# Minibinder design against a putative Pseudomonas syringae regulatory protein

The starting design is a 63-residue minibinder with two helices, and modelling finds no reliable way to seat it on the target. That target is a putative regulatory protein from the Pseudomonas syringae group, possibly a single domain of it.

Target sequence: MSVYEYADYSFTEVEAVAIFHKMTGVDLDIMNYPRGKFLYRQEICSFDNSFVCSSSSLTERNYGLKNELDGFLVTCPQTGSLTWKTISSTYKANPGTLAIYDQREVLTTTFSEGIRSKTLLIDNSEILKYLTLILGHEPKARIRFHNSKVETWEIQHFINLISMFLTYVRNSKISPKSVADSLMESLVGFLLHNVSNSYTSIITETEKYQKTTPYDIKHAAEFMESNTNPDLTIGDVATFAGISVRSLQVGFKRYKNMTPIQFLRQQRLAKARDILLQTGLVQTPQHAAFQVGFLNYQLFCKYYLKSFGEHPKTTYQRANR

Starting design: DREERIEELLEEMAELLEKIAELIRSSGTSDKDERKEKHKEYQELVDAFEKKAKKYQKVEKKS

Computed backbone of the complex, before any changes:
Amino acid sequence: MSVYEYADYSFTEVEAVAIFHKMTGVDLDIMNYPRGKFLYRQEICSFDNSFVCSSSSLTERNYGLKNELDGFLVTCPQTGSLTWKTISSTYKANPGTLAIYDQREVLTTTFSEGIRSKTLLIDNSEILKYLTLILGHEPKARIRFHNSKVETWEIQHFINLISMFLTYVRNSKISPKSVADSLMESLVGFLLHNVSNSYTSIITETEKYQKTTPYDIKHAAEFMESNTNPDLTIGDVATFAGISVRSLQVGFKRYKNMTPIQFLRQQRLAKARDILLQTGLVQTPQHAAFQVGFLNYQLFCKYYLKSFGEHPKTTYQRANR
Amino acid sequence: DREERIEELLEEMAELLEKIAELIRSSGTSDKDERKEKHKEYQELVDAFEKKAKKYQKVEKKS
Repeated sequence: MSVYEYADYSFTEVEAVAIFHKMTGVDLDIMNYPRGKFLYRQEICSFDNSFVCSSSSLTERNYGLKNELDGFLVTCPQTGSLTWKTISSTYKANPGTLAIYDQREVLTTTFSEGIRSKTLLIDNSEILKYLTLILGHEPKARIRFHNSKVETWEIQHFINLISMFLTYVRNSKISPKSVADSLMESLVGFLLHNVSNSYTSIITETEKYQKTTPYDIKHAAEFMESNTNPDLTIGDVATFAGISVRSLQVGFKRYKNMTPIQFLRQQRLAKARDILLQTGLVQTPQHAAFQVGFLNYQLFCKYYLKSFGEHPKTTYQRANR
Repeated sequence: DREERIEELLEEMAELLEKIAELIRSSGTSDKDERKEKHKEYQELVDAFEKKAKKYQKVEKKS
């Protein structure tokens, strides 16, 4: 079971906030010191490399970071506002909006006086974990989130998830791994599906096709294994299985760790070898390649050698002496 | 007894959180109108969780 740390704490000095957050792996650089009374309250739960929190502040707070964080900050102000600066721009989020930014790109963040907010700091490793599951392979580029409009009722889902989790952990003292995993799956799912990002189009397309089951792929594979038609296409296989060609390709990669065309080629090579091993069945190795659907004999020989470690002529000569 | 009731309420709260996670996961990247229709079901689960949390607080205070 993962270690989870819950705290509900009020701070009367900004330096104490920085000291506390250093223990969470966030080394804050205090950019302004309040002249009057400072009061900041934070209810937080840290888990692994991430945290969720609910916070309020009477005083404006302006922070930079002293350390590098490989993660994203997601904040929904409920009152007040949030401003953050990058090298190129300044951005602002008001109540009823969602702020999301990459910690590697942000120079400073300003939390207005009177702000109340719900916040997630999510480590990039959690994004990669779930994105890999969706895509079926490790992403090649770092995700970029777009500051596009998210519907107010969708933002309420984010707020409610954090609120409910903090209520649960406050009362239970030790959060079970299954509850924390469910929260993380929900929060990451929200970010990936409801916030426009550099993978939005790929995620949408992939999930349209992920309704295929292991049974669908097994069914397609059995069809390819049993079908003797040398003109069989991957389109024919997809039609038989009742799924699109793209779904067949995604499913084969997921469940068979190869493409459908690679699988079909393996079946054709195996059938050609069976033919070559039968005395007198064909006059030449080229006839065997043609019978199983190869139109290019040189390409057939290349794949045959790779699969069986000998040239098809050698197999033929041995069986037809 | 009181400890058994507390454990039951915490388990029920955890189950509601898991149901909410499943609802979000099953919604996927549905179009905007489909997500809005499922919002009502989501809100009912949130209301149920809040009722359990209030009952937990009540049981915690009885002694």

All complexes here are computed, and effects on binding are inferred from those models rather than measured. Each mutant is made from, and compared with, the best design so far, called the reference. Substitutions are always in the binder.

## 1. Met13→Phe/Glu18→Asp/Ile24→Gln

Met13→Phe/Glu18→Asp/Ile24→Gln is predicted to impair binding. Within helix 1, it adds an aromatic ring, shortens an acidic side chain and makes a hydrophobic position polar. Neither design has a dependable placement, so contacts cannot explain the loss. The starting design remains the reference.

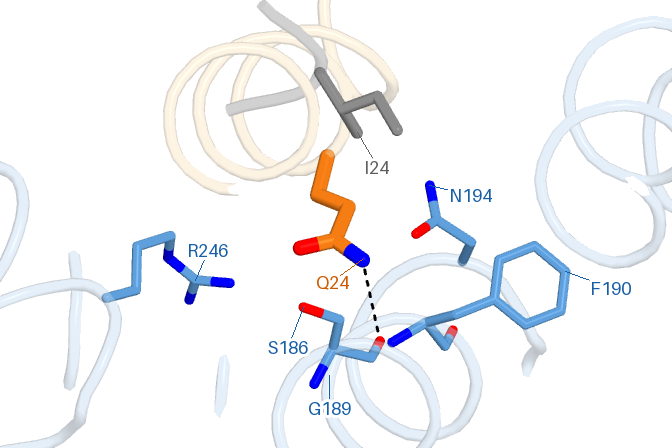
Ile24→Gln near target Ser186, Phe190 and Asn194, with the old binder overlaid on the new pose, the old side chain gray, the new one orange and target residues blue. Here and below, any dashes link polar atoms that lie close in one sampled model; the text follows the consensus of the predictions, so the two can differ.

## 2. Ile24→Phe

With Ile24→Phe alone, predicted affinity is about the same. Phenylalanine offers a broader hydrophobic surface on helix 1, but the binder's position stays uncertain. The substitution is not kept.

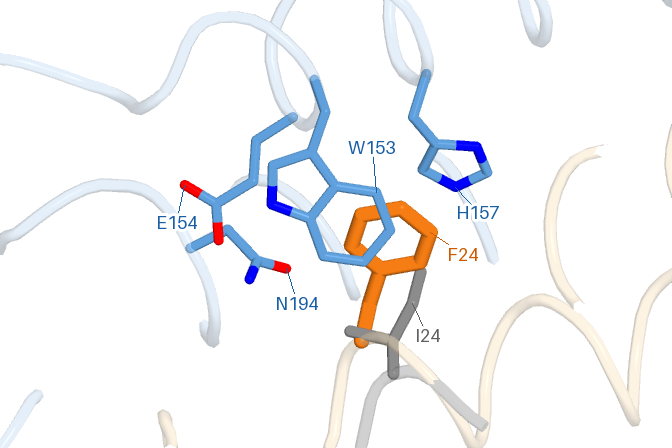
Ile24→Phe, overlaid in the new pose, with target Trp153, Glu154, His157 and Asn194.

## 3. Lys36→Arg

Lys36→Arg makes no appreciable difference to predicted binding. The exchange preserves a positive charge on helix 2, and the binder still lacks a trustworthy placement. The reference stands.

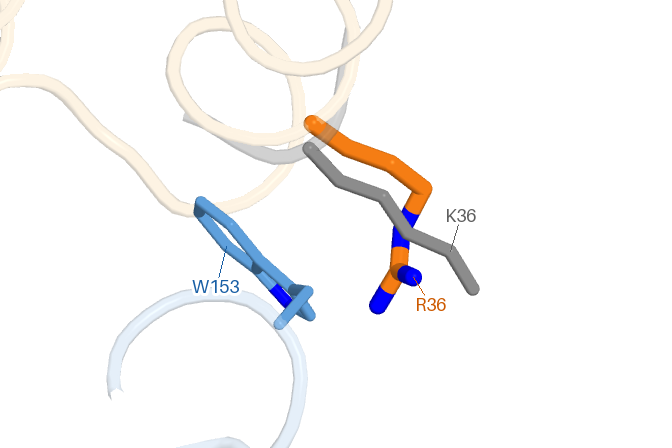
Lys36→Arg, overlaid in the new pose, with target Trp153.

## 4. Phe49→Val

When Phe49→Val is introduced, predicted affinity decreases. Valine has less hydrophobic surface and is less favorable in a helix, and either could matter in helix 2. With both complexes unsettled, no contact can confirm this. Phe49 stays.

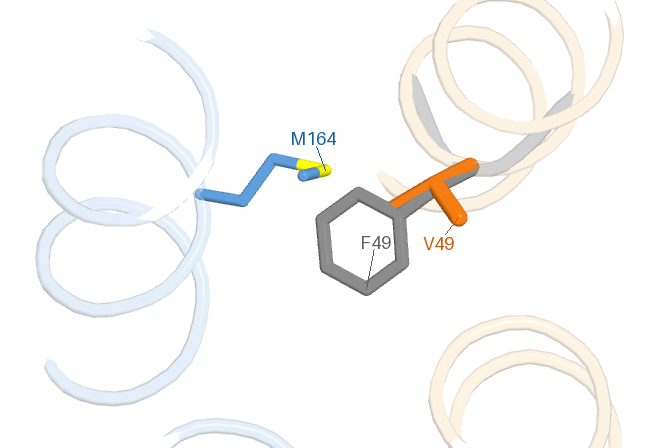
Phe49→Val, overlaid in the new pose, with target Met164.

## 5. Ile24→Phe/Ser26→Gln/Ala53→Asn

Ile24→Phe/Ser26→Gln/Ala53→Asn is predicted to improve binding, and the binder now takes a well-defined position. Phe24 on helix 1 nestles among target His157, Phe158, Leu161, Ser186, Leu187 and Phe190, a largely hydrophobic patch suited to an aromatic ring. Gln26 only grazes target Arg246, while Asn53 on helix 2 hydrogen-bonds to target Asn171.

Phe24 alone made no difference in mutant 2, so the gain appears to need at least one of the other substitutions. All three enter the new reference.

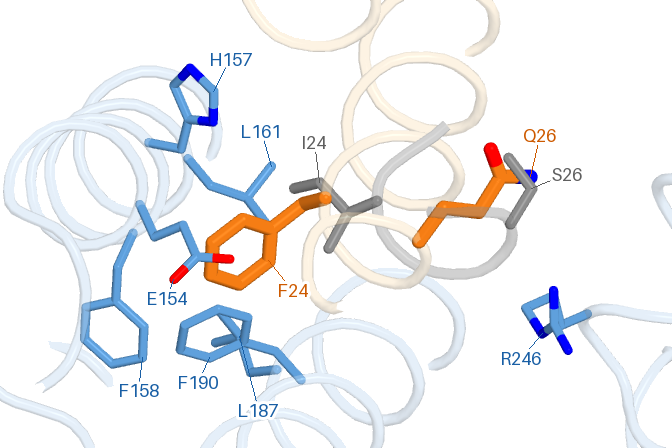
Ile24→Phe and Ser26→Gln, overlaid in the new pose, with target His157, Phe158, Leu161, Leu187, Phe190 and Arg246.

## 6. Leu10→Tyr/Glu18→Asp/Ser27→Arg

For Leu10→Tyr/Glu18→Asp/Ser27→Arg, predicted affinity decreases and the placement becomes uncertain again. In the reference, these helix 1 residues all touch the target: Leu10 lies against Tyr168, Asn171 and Ser172, Glu18 hydrogen-bonds to Ser182, and Ser27 rests against Trp153. The bulkier tyrosine and arginine may not fit, and aspartate may fall short of its partner, but the effects cannot be separated. The mutant is discarded.

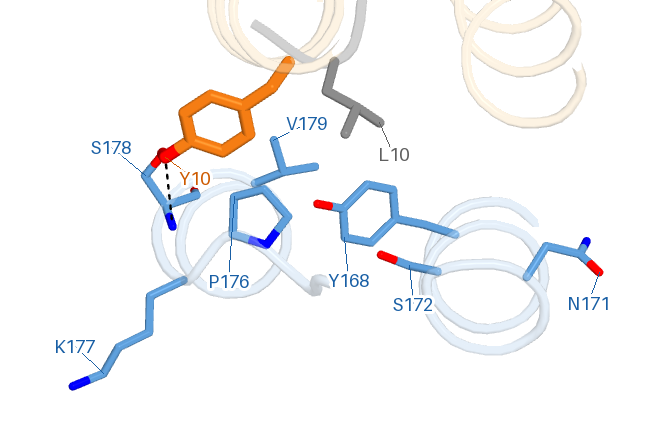
Leu10→Tyr with target Tyr168, Asn171, Ser172 and Val179.

## 7. Val46→Leu

Val46→Leu leaves predicted binding essentially unchanged. Val46 on helix 2 sits against target Met164, whereas leucine only brushes Met164 and Asn160, and the binder adopts a different pose. Extra hydrophobic bulk seems to bring nothing here, and the reference keeps valine.

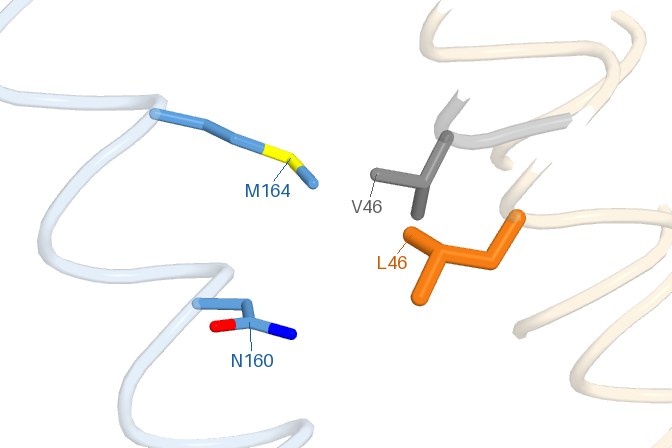
Val46→Leu with target Asn160 and Met164.

## 8. Glu3→Asp

Glu3→Asp is predicted to be neutral. Neither acid makes a lasting target contact from the start of helix 1. A salt bridge appears elsewhere, between binder Arg35 and target Glu154, without an overall gain. Glu3 is retained.

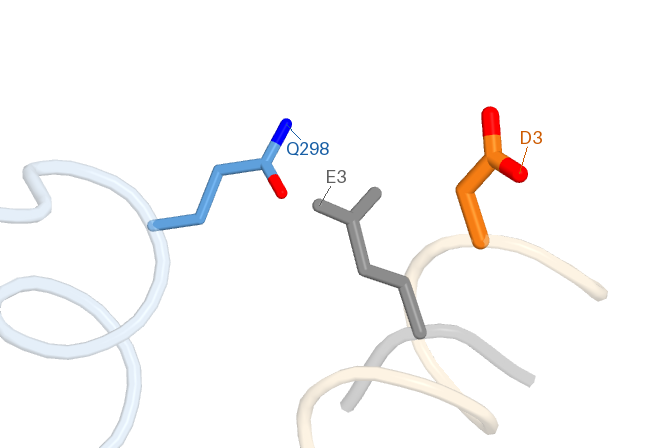
Glu3→Asp with target Gln298.

## 9. Gln26→Gly

After Gln26→Gly, predicted affinity holds roughly steady. The faint contact with target Arg246 disappears and the pose shifts. Binder Leu10, Met13 and Leu17 gain contacts with target Pro176, Val179 and Leu183, respectively, while binder Leu10, Ala14 and Ile20 lose theirs with target Asn171, Tyr168 and Met164. These changes may offset one another. The Gln26 side chain looks dispensable, though it stays in the reference.

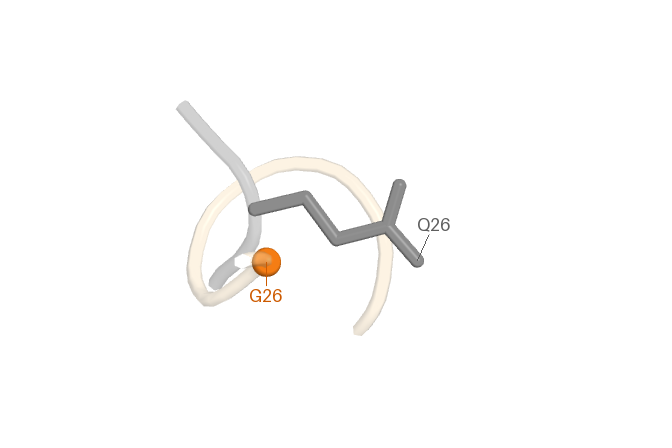
Gln26→Gly, overlaid in the new pose, with no target residue close enough to draw.

## 10. Glu3→Tyr/Glu7→Phe/Tyr42→Arg

The combination Glu3→Tyr/Glu7→Phe/Tyr42→Arg is predicted to impair binding, and the complex loses its defined arrangement. In the reference, Glu3 has no stable partner and Glu7 merely skims target Gln298 and Lys302. Tyr42 on helix 2 does more, lying against target His157 and hydrogen-bonding to its backbone. Losing that ring is a plausible cause, although the two new aromatics on helix 1 could also contribute. None is carried forward.

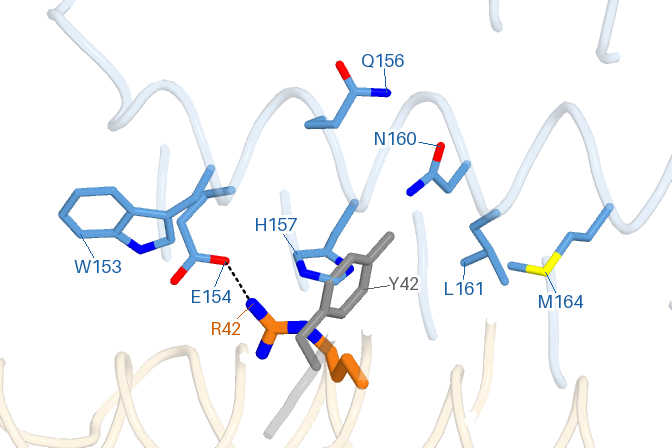
Tyr42→Arg with target Trp153, His157, Asn160 and Leu161.

## 11. Ala21→Leu/Phe24→Met/Val46→Lys

Ala21→Leu/Phe24→Met/Val46→Lys has little net effect on predicted affinity. Leu21 keeps alanine's backbone hydrogen bond to target Ser186 and adds packing against Leu161, Ser182, Leu183 and Ser186. Met24 retains only His157 and Phe190 of the ring's former target neighbors. On helix 2, Lys46 lies along target Asn160 and Met164. Added packing at position 21 may compensate for the loss at 24, but this is not tested separately. The reference is unchanged.

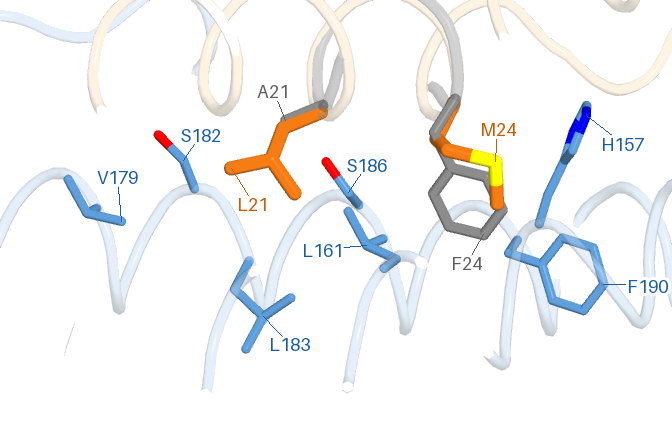
Phe24→Met and Ala21→Leu, overlaid in the new pose, with target His157, Leu161, Leu183, Ser186 and Phe190.

## 12. Tyr56→Glu

With Tyr56→Glu, binding is predicted to stay much as it is. Late in helix 2, Tyr56 touches target Asn171 and hydrogen-bonds to its backbone. Glutamate keeps the contact without the bond, and binder Glu18 gains a contact with target Val179. The tyrosine's bond appears nonessential, but with no gain Tyr56 remains.

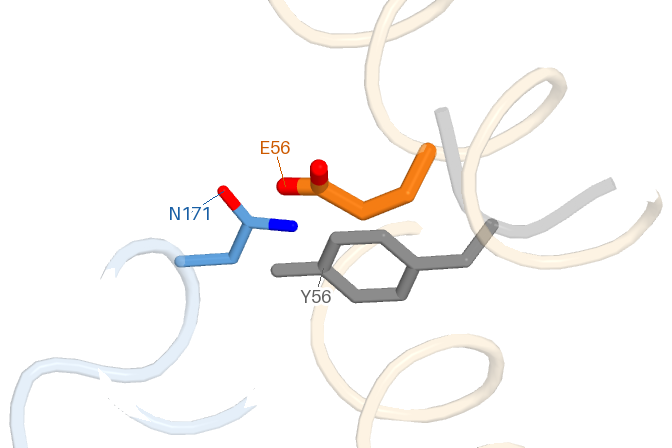
Tyr56→Glu with target Asn171.

## 13. Thr29→Ile

Thr29→Ile is predicted to improve binding by a large margin. Thr29, at the end of helix 1, has no consistent target contact, whereas isoleucine presses against target His193. Replacing a hydroxyl with a hydrocarbon group plausibly provides a better surface for the histidine ring.

Elsewhere, binder Glu18 and Ala21 gain contacts with target Val179 and Ser182, and binder Arg35 forms the salt bridge to target Glu154. The Val179 contact and the salt bridge each appeared earlier without benefit, which suggests that the new packing matters more. This mutant becomes the reference.

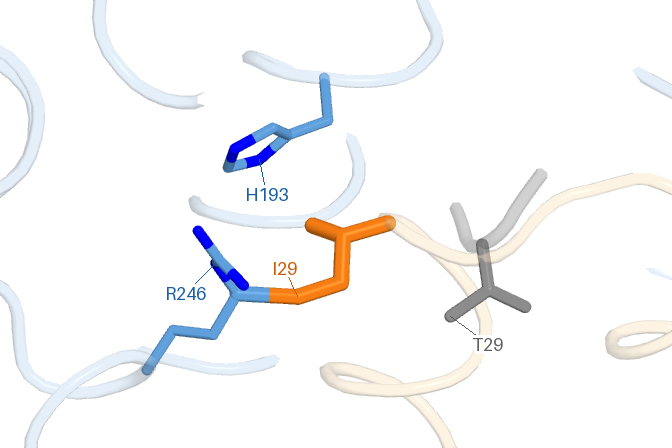
Thr29→Ile, overlaid in the new pose, with target His193 and Arg246.

## 14. Val46→Ser

On making Val46→Ser, predicted affinity increases. Serine on helix 2 gives up valine's contact with target Met164 and hydrogen-bonds to target Asn160. Leucine and lysine reached Asn160 in earlier references without forming that bond, so a small polar group may suit this spot better. Binder Leu17 also gains a contact with target Tyr168, while the backbone hydrogen bond from binder Ala21 to target Ser186 is lost. Ser46 is kept.

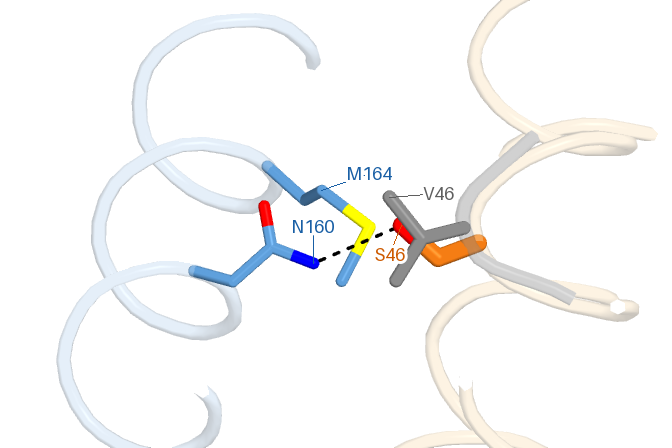
Val46→Ser with target Asn160 and Met164.

## The resulting design

Mutant 14 is the best design overall, carrying Ile24→Phe/Ser26→Gln/Thr29→Ile/Val46→Ser/Ala53→Asn. Its interface is modelled with confidence, and its predicted binding is far better than that of the start.

Final sequence: DREERIEELLEEMAELLEKIAELFRQSGISDKDERKEKHKEYQELSDAFEKKNKKYQKVEKKS

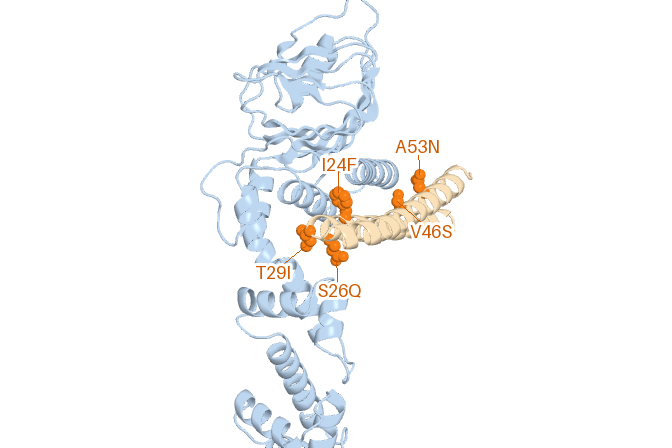
The whole final complex, with the target pale blue, the binder pale orange and side chains that differ from the start as orange spheres.

## What the predictions favor

The predictions favor a binder that covers the target's helical surface between Trp153 and Asn194. Helix 1 supplies most of the hydrophobic packing. Binder Phe24 fills the patch around target Phe158, Leu161, Leu187 and Phe190, although the ring is insufficient alone. Binder Leu17 meets target Met164, Phe165, Tyr168 and Val179, flanked by binder Leu10, Ala14 and Ile20. Isoleucine at binder position 29, against target His193, gives the largest predicted gain from a single substitution.

Helix 2 is best served by aromatic rings interspersed with polar groups. Binder His39 and Tyr42 engage target His157, and binder Phe49 covers target Met164 and Thr167. Binder Arg35 pairs with target Glu154, a small hydroxyl side chain at position 46 bonds to target Asn160, and binder Asn53, Tyr56 and Gln57 bond to target Asn171. Positions 3, 26 and 56 tolerate the single substitutions tried.

The models argue against shrinking Phe49 to valine, and show no benefit from enlarging position 46. Gln24, Phe13, Asp18, Tyr10, Arg27, Arg42 and aromatics at positions 3 and 7 also warrant caution, though each occurs only in a combination predicted to impair binding, so none can be blamed individually.